Side-chain recognition between a minibinder and a TraR/DksA family regulator

The target was a TraR/DksA family transcriptional regulator from Pseudonocardia, possibly a single domain of it.

Target sequence: MPVTTHRPPPQRPGRRPGRRPGRREPDPPQLAGLRAALQAERRFRVEQLAVPPSAAVDPDGTALAEVRAAVLDGARRALTDIDDALAAMRQGRYTRCRGCAGPIPWVLLQAIPRTRLCPACQATAVDDAR

Starting design, a 93-residue minibinder: SVEEEREKARDALTSIVKKGPSLSAFLKKINKARAKAKKAGDKFLVRDIEDFEKRVNFLFSKYDDGDIDEDELSSKLEYLIEQMLDPGASAFV

Here is the predicted structure of the unmutated complex.
């Protein structure tokens, strides 16, 4: 019975293909903003890794140590990606996937400036690490 | 465990995408996790939670603007969870 008087919440229309203002490459102000964001995160991760580990004995030390190790590994991976991204900016290859040389989606670079892989290559890398 | 908390975050965001772009309940859980981290004095975790929230809001705004569709939103949220969600922050659920 198609008698419902309530429609689903409206959804935005799909984006029309083939029409985008500007290029996929960031313009100089956008690139400068992303470089500044990378440099700020770099300083933050360096500071994070400089905090000495606690010397205190912890009754639940195995679980806490595992979480702490994972956090520090993430910080180290972030630093590696940040430095690679900054180098890629200097070399004019910031928007190119390190895995396949294809484009990294601009929205993804805006969301995660240290991104070095397109989604397809990132998915492959995650599976290989598992 | 860290992986279990990431799966919970992934499932929560996927559910929000399927129901439409409303995030308020999820962001309230994130805000509770931020407050807990702040009380613990963990400024790095606070920063990571704030950055994660900021990036989630950014991606949904691009979806609302029509710059990305539902499949792209889901794909990029998965990427965001994998790349930015601190193991400590994943416990916000």

All structures here were modelled, so every binding effect is a prediction rather than a measurement.

The binder sat mainly on its third and fourth helices. On helix 3, Phe44 lay against the target's own Phe44, Lys43 and Asp48 formed salt bridges with target Glu47 and Arg45, and Arg55 and Phe58 met target Ala111. On helix 4, Tyr79 nestled among target Leu108, Ile112, Thr115, Pro119 and Gln122, while Leu80 and Met84 covered Ile112. Each variant was built on the best design so far, called the reference, and compared with it. Substitutions always refer to the binder.

1. R55Y with D64L greatly impaired predicted binding. Arg55, on helix 3, had hydrogen-bonded to the backbone of target Ala111, whereas Asp64 had no lasting partner. Tyrosine may have fitted poorly where a flexible chain had lain, but the variant could not be placed reliably, and neither substitution could be blamed alone.

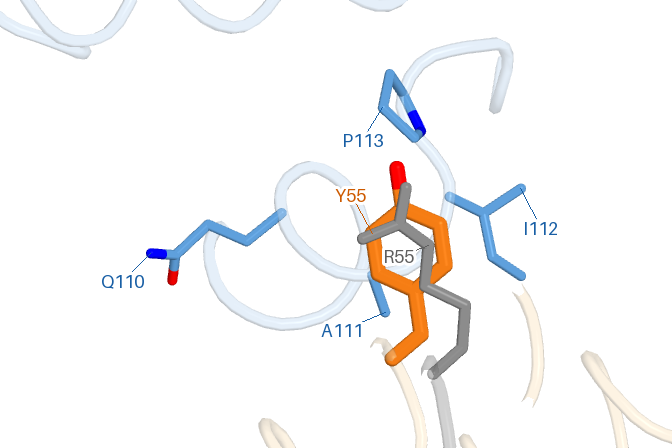
R55Y laid onto the earlier pose near target Gln110, Ala111, Ile112 and Pro113, with the old side chain gray, the new one orange and target residues blue. These views use one predicted model apiece and draw its polar contacts as dashes; the description keeps to bonds found in a majority of the models.

2. The D64W and D65W variant looked like a far worse binder than the reference in the prediction. Neither helix 3 aspartate had steadily touched the target, so lost contacts offered no explanation, and no dependable pose emerged. Trading acids for bulky aromatic rings may have disturbed the binder itself.

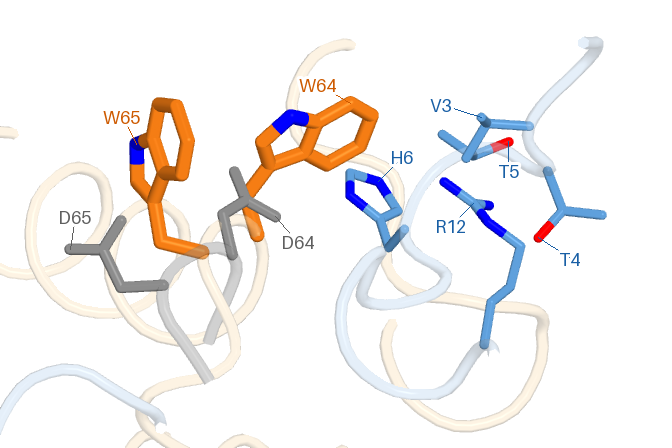
D64W and D65W, with target Val3, Thr4, Thr5, His6 and Arg12.

3. When R47V and K62L were introduced, predicted binding stayed about the same. On helix 3, valine kept the contact that Arg47 had made with target Phe44, and Leu62 rested on target Val107, which lysine had only grazed. The extra nonpolar contact brought no net gain, and the reference stood.

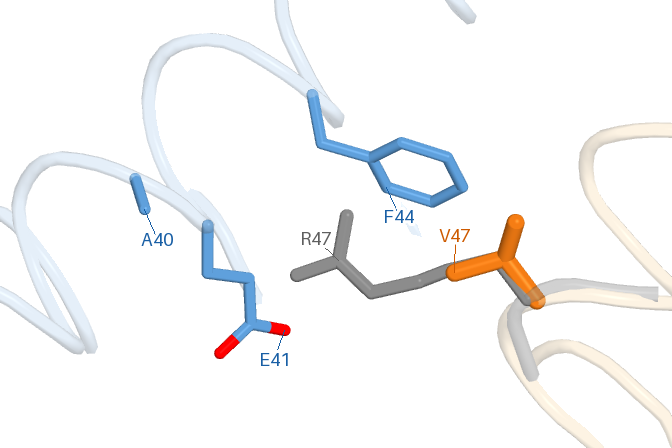
R47V beside target Ala40, Glu41 and Phe44.

4. L59G with Y63L came out far behind the reference in the modelling. On helix 3, Leu59 had only brushed target Val107 and Ala111, and Tyr63 had no regular partner. No reliable pose was found. Glycine removes a side chain and favors helix poorly, so local structure may have suffered, although Y63L could also have contributed.

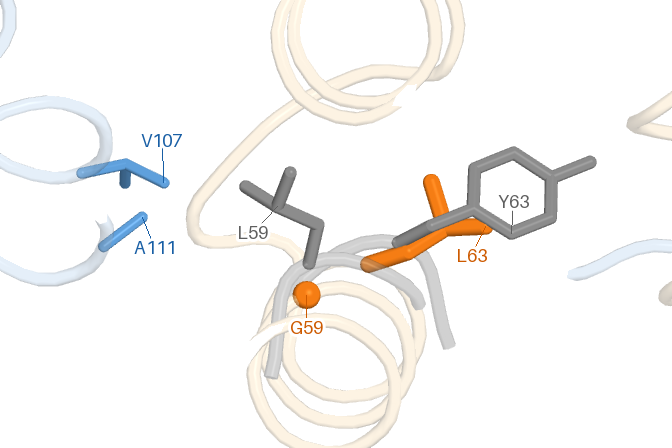
L59G and Y63L laid onto the earlier pose, near target Val107 and Ala111.

5. The K76S variant was predicted to associate with the target more readily than the reference. Lys76, on helix 4, had leaned on target Val107 and Leu108. Serine hardly reached them, and the pose shifted. Removing a long, charged chain from this nonpolar patch plausibly let the surfaces settle together. K76S was carried forward.

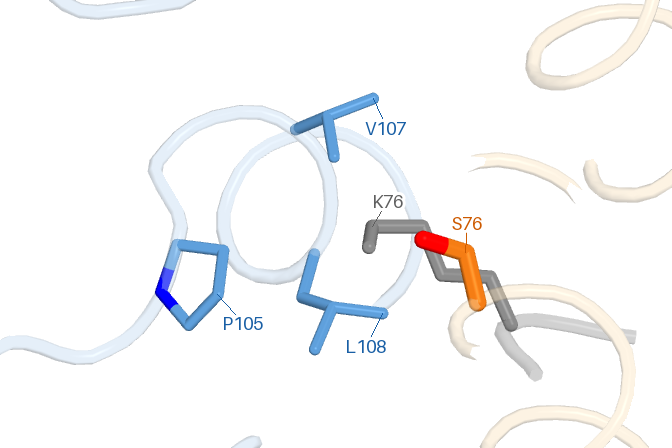
K76S beside target Pro105, Val107 and Leu108.

6. L59Q severely impaired modelled binding. In the new reference, Leu59 rested on target Ala111, whereas glutamine only skimmed Ala111 and Val107. As the pose shifted, binder Lys62 left Val107, binder Val2 reached target Glu66 and Val67, and binder Arg6 approached the like-charged target Arg77. Together with the glycine variant, this suggested that position 59 needed a substantial nonpolar side chain.

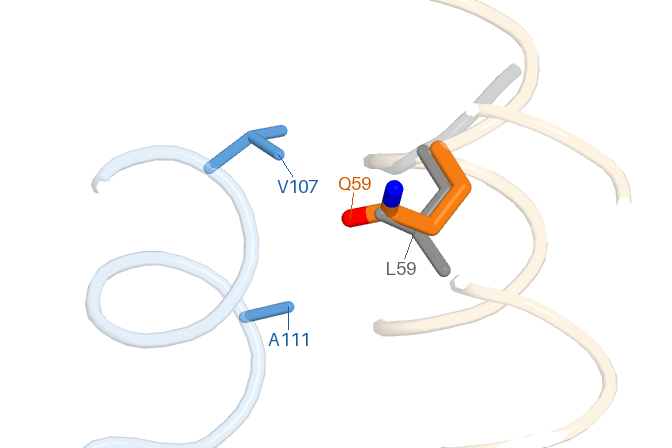
L59Q beside target Val107 and Ala111.

7. The F58A variant looked like a much weaker binder in the prediction. Phe58 had covered target Gln110 and Ala111, but alanine held neither. The pose moved, and neighboring Leu59 also lost Ala111. A methyl group was apparently too small to support this part of the interface.

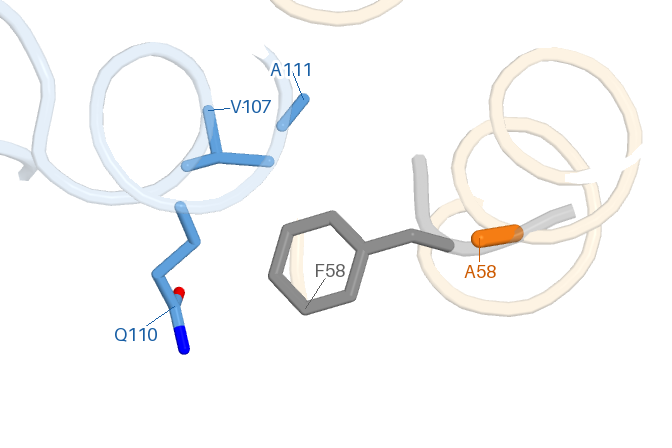
F58A beside target Val107, Gln110 and Ala111.

8. When L80Q and E82M were introduced, predicted binding weakened sharply. The binder took a different pose. On helix 4, Gln80 still met target Ile112, as leucine had, and Met82 added target Ala125 to glutamate's contact with Val126. A polar amide against isoleucine was a plausible cost, but the substitutions were not tried separately.

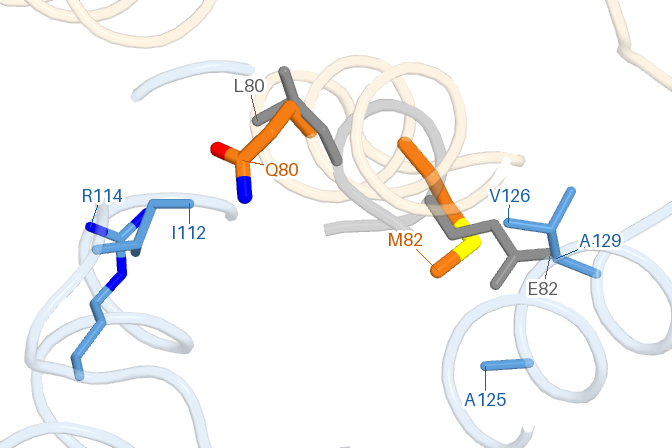
L80Q and E82M, with the old binder laid onto the new pose, near target Ile112, Arg114, Ala125 and Val126.

9. R55A with F58Y came out level with the reference in the modelling. Ala55 gave up arginine's hydrogen bond to target Ala111, but also removed a positive charge near target Arg114. Tyr58 kept the phenylalanine's contacts and added Val107. In the shifted pose, binder Gln83 gained a backbone hydrogen bond with Arg114. Gains and losses may have cancelled, and the pair was not kept.

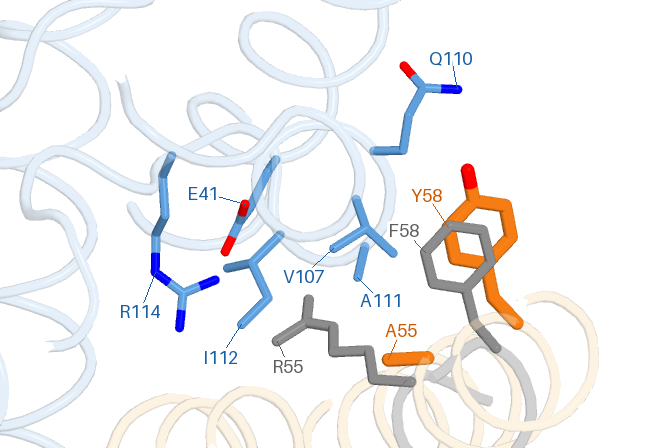
R55A and F58Y among target Val107, Gln110, Ala111, Ile112 and Arg114.

10. The I68L and Q83K variant was predicted to associate less readily than the reference. Leu68, in a loop, preserved the contact with target Val107. On helix 4, Gln83 had touched target Ile112 and hydrogen-bonded to Gln122. In a shifted pose, lysine instead formed a salt bridge with target Asp81 and a backbone hydrogen bond with Arg114. These may have been a poor exchange, though I68L could have shared the cost.

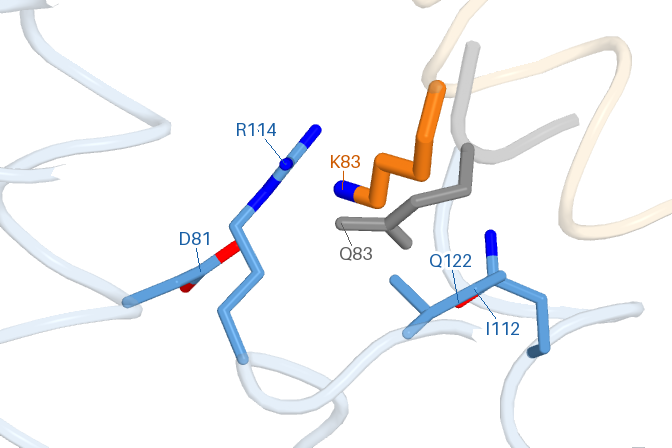
Q83K among target Asp81, Ile112, Arg114 and Gln122.

11. N57K with S75E greatly improved predicted binding. Position 57, on helix 3, had no steady target contact before or after. On helix 4, Glu75 reached target Pro119, which serine had not. The pose shifted, bringing binder Val2 onto target Val67 and breaking the salt bridge from Lys43 to target Glu47. Glutamate's length and greater helix propensity may have helped, but the contacts did not fully explain so large a gain. Both substitutions were carried forward.

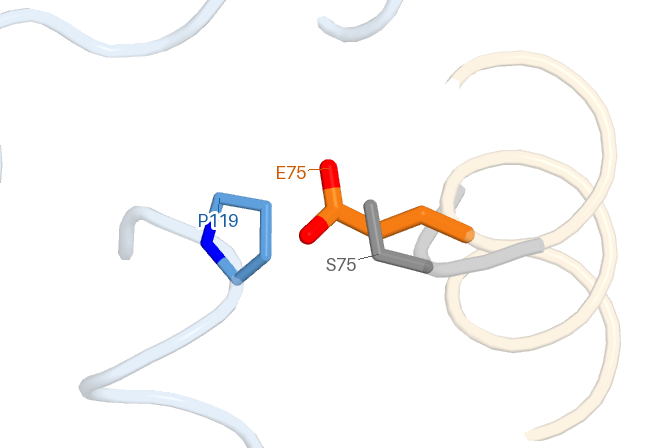
S75E beside target Pro119.

12. The R55K and P87L variant looked like a better binder than the reference in the prediction. Lys55 stayed against target Ala111 and near Arg114 but lost the backbone hydrogen bond, and binder Leu59 slipped off Ala111. On helix 4, Leu87 settled against target Arg45, which proline had scarcely touched. Leucine offers more nonpolar surface and suits a helix better, although its share of the gain was not isolated. Both substitutions entered the reference.

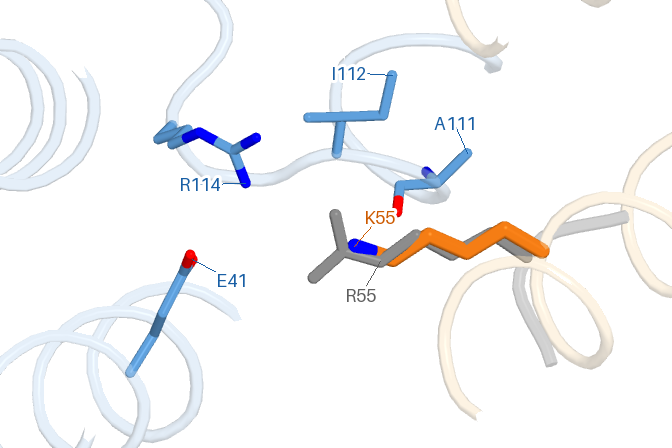
R55K near target Glu41, Ala111, Ile112 and Arg114.

13. When E72S and D86L were introduced on helix 4, modelled binding hardly moved. Position 72 made no lasting contact in either form. Leu86 replaced aspartate's salt bridge to target Arg77 with nonpolar contact against Gly74 and Arg77, and binder Arg6 no longer lay close to that arginine. The exchange appeared roughly even, and the reference remained.

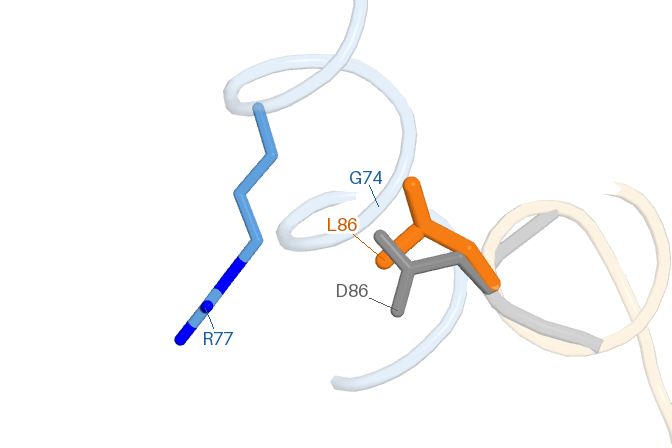
D86L beside target Gly74 and Arg77.

14. F44L with L87V came out even with the reference in the modelling. Leu44 kept target Phe44, Glu47 and Gln48 but lost Val51, while Val87 met target Gly74 instead of Arg45. Binder Arg47 gained a salt bridge with Glu47, and Asp48 reached target Phe44. Binder Lys55 drew away from Arg114, and Gln83 lost its hydrogen bond to Gln122. Smaller nonpolar residues seemed tolerable, but were not adopted.

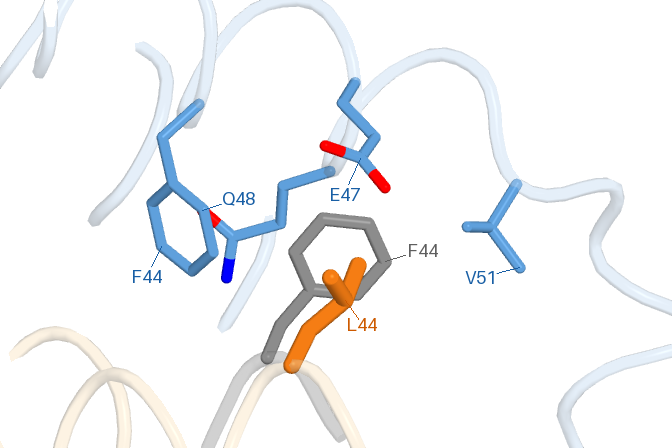
F44L among target Phe44, Glu47, Gln48 and Val51.

15. The F58L variant was predicted to associate about as readily as the reference. Leucine held target Ala111 but not Gln110, and binder Gln83 lost its hydrogen bond to Gln122. Set beside the alanine and tyrosine variants, this suggested that position 58 needed enough bulk to reach Ala111, with or without a ring. Phe58 stayed.

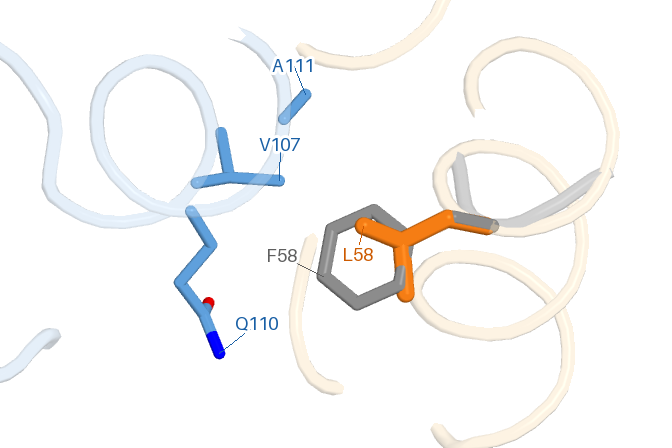
F58L beside target Val107, Gln110 and Ala111.

16. E5L with L87M left predicted binding essentially unchanged. On helix 1, leucine only grazed target Val67, as glutamate had. Met87 lay against target Gly74 instead of Arg45, and the hydrogen bond from binder Gln83 to Gln122 again disappeared. Position 87 thus seemed to accept several nonpolar shapes. Neither substitution was kept.

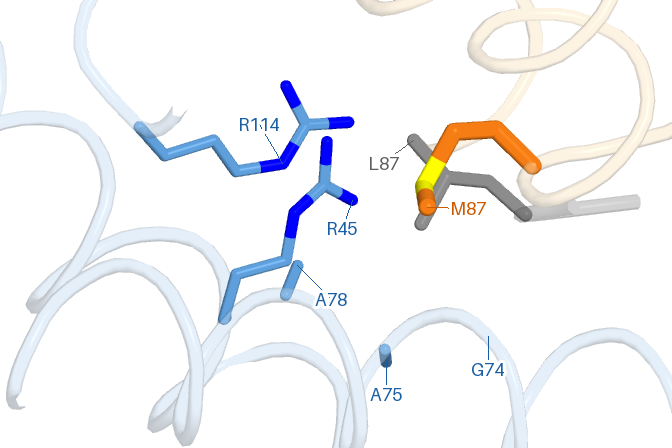
L87M near target Arg45, Gly74, Ala75, Ala78 and Arg114.

The best design overall was variant 12, which carried R55K, N57K, S75E, K76S and P87L. It was predicted to bind far better than the start, with a confidently modelled interface.

Final design: SVEEEREKARDALTSIVKKGPSLSAFLKKINKARAKAKKAGDKFLVRDIEDFEKKVKFLFSKYDDGDIDEDELSESLEYLIEQMLDLGASAFV

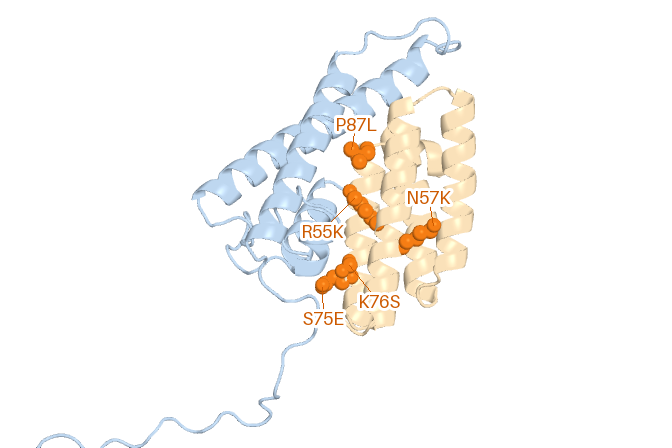
The whole final complex, with the target pale blue, the binder pale orange and side chains that differ from the start shown as orange spheres.

The predictions favored a binder that covered the target's Val107, Leu108, Ala111 and Ile112 with well-fitted, largely nonpolar side chains. That meant a large residue at binder position 58, leucine at 59 and probably at 80, and a small serine rather than lysine at 76. Tyr79 remained central to the contacts, including a hydrogen bond to the backbone of target Leu117, but was never varied.

Around this patch, the models favored Glu75 together with Lys57, and Leu87 together with Lys55. Phenylalanine or leucine at 44 served against target Phe44, and leucine, valine or methionine was accepted at 87. Asp48 and Asp86 paired with target Arg45 and Arg77, although the latter bridge seemed replaceable. The predictions argued against alanine at 58 and glutamine at 59. Less certainly, since these came in pairs, they also disfavored glycine at 59, tyrosine at 55, glutamine at 80, lysine at 83 and bulky hydrophobic replacements for Asp64 and Asp65.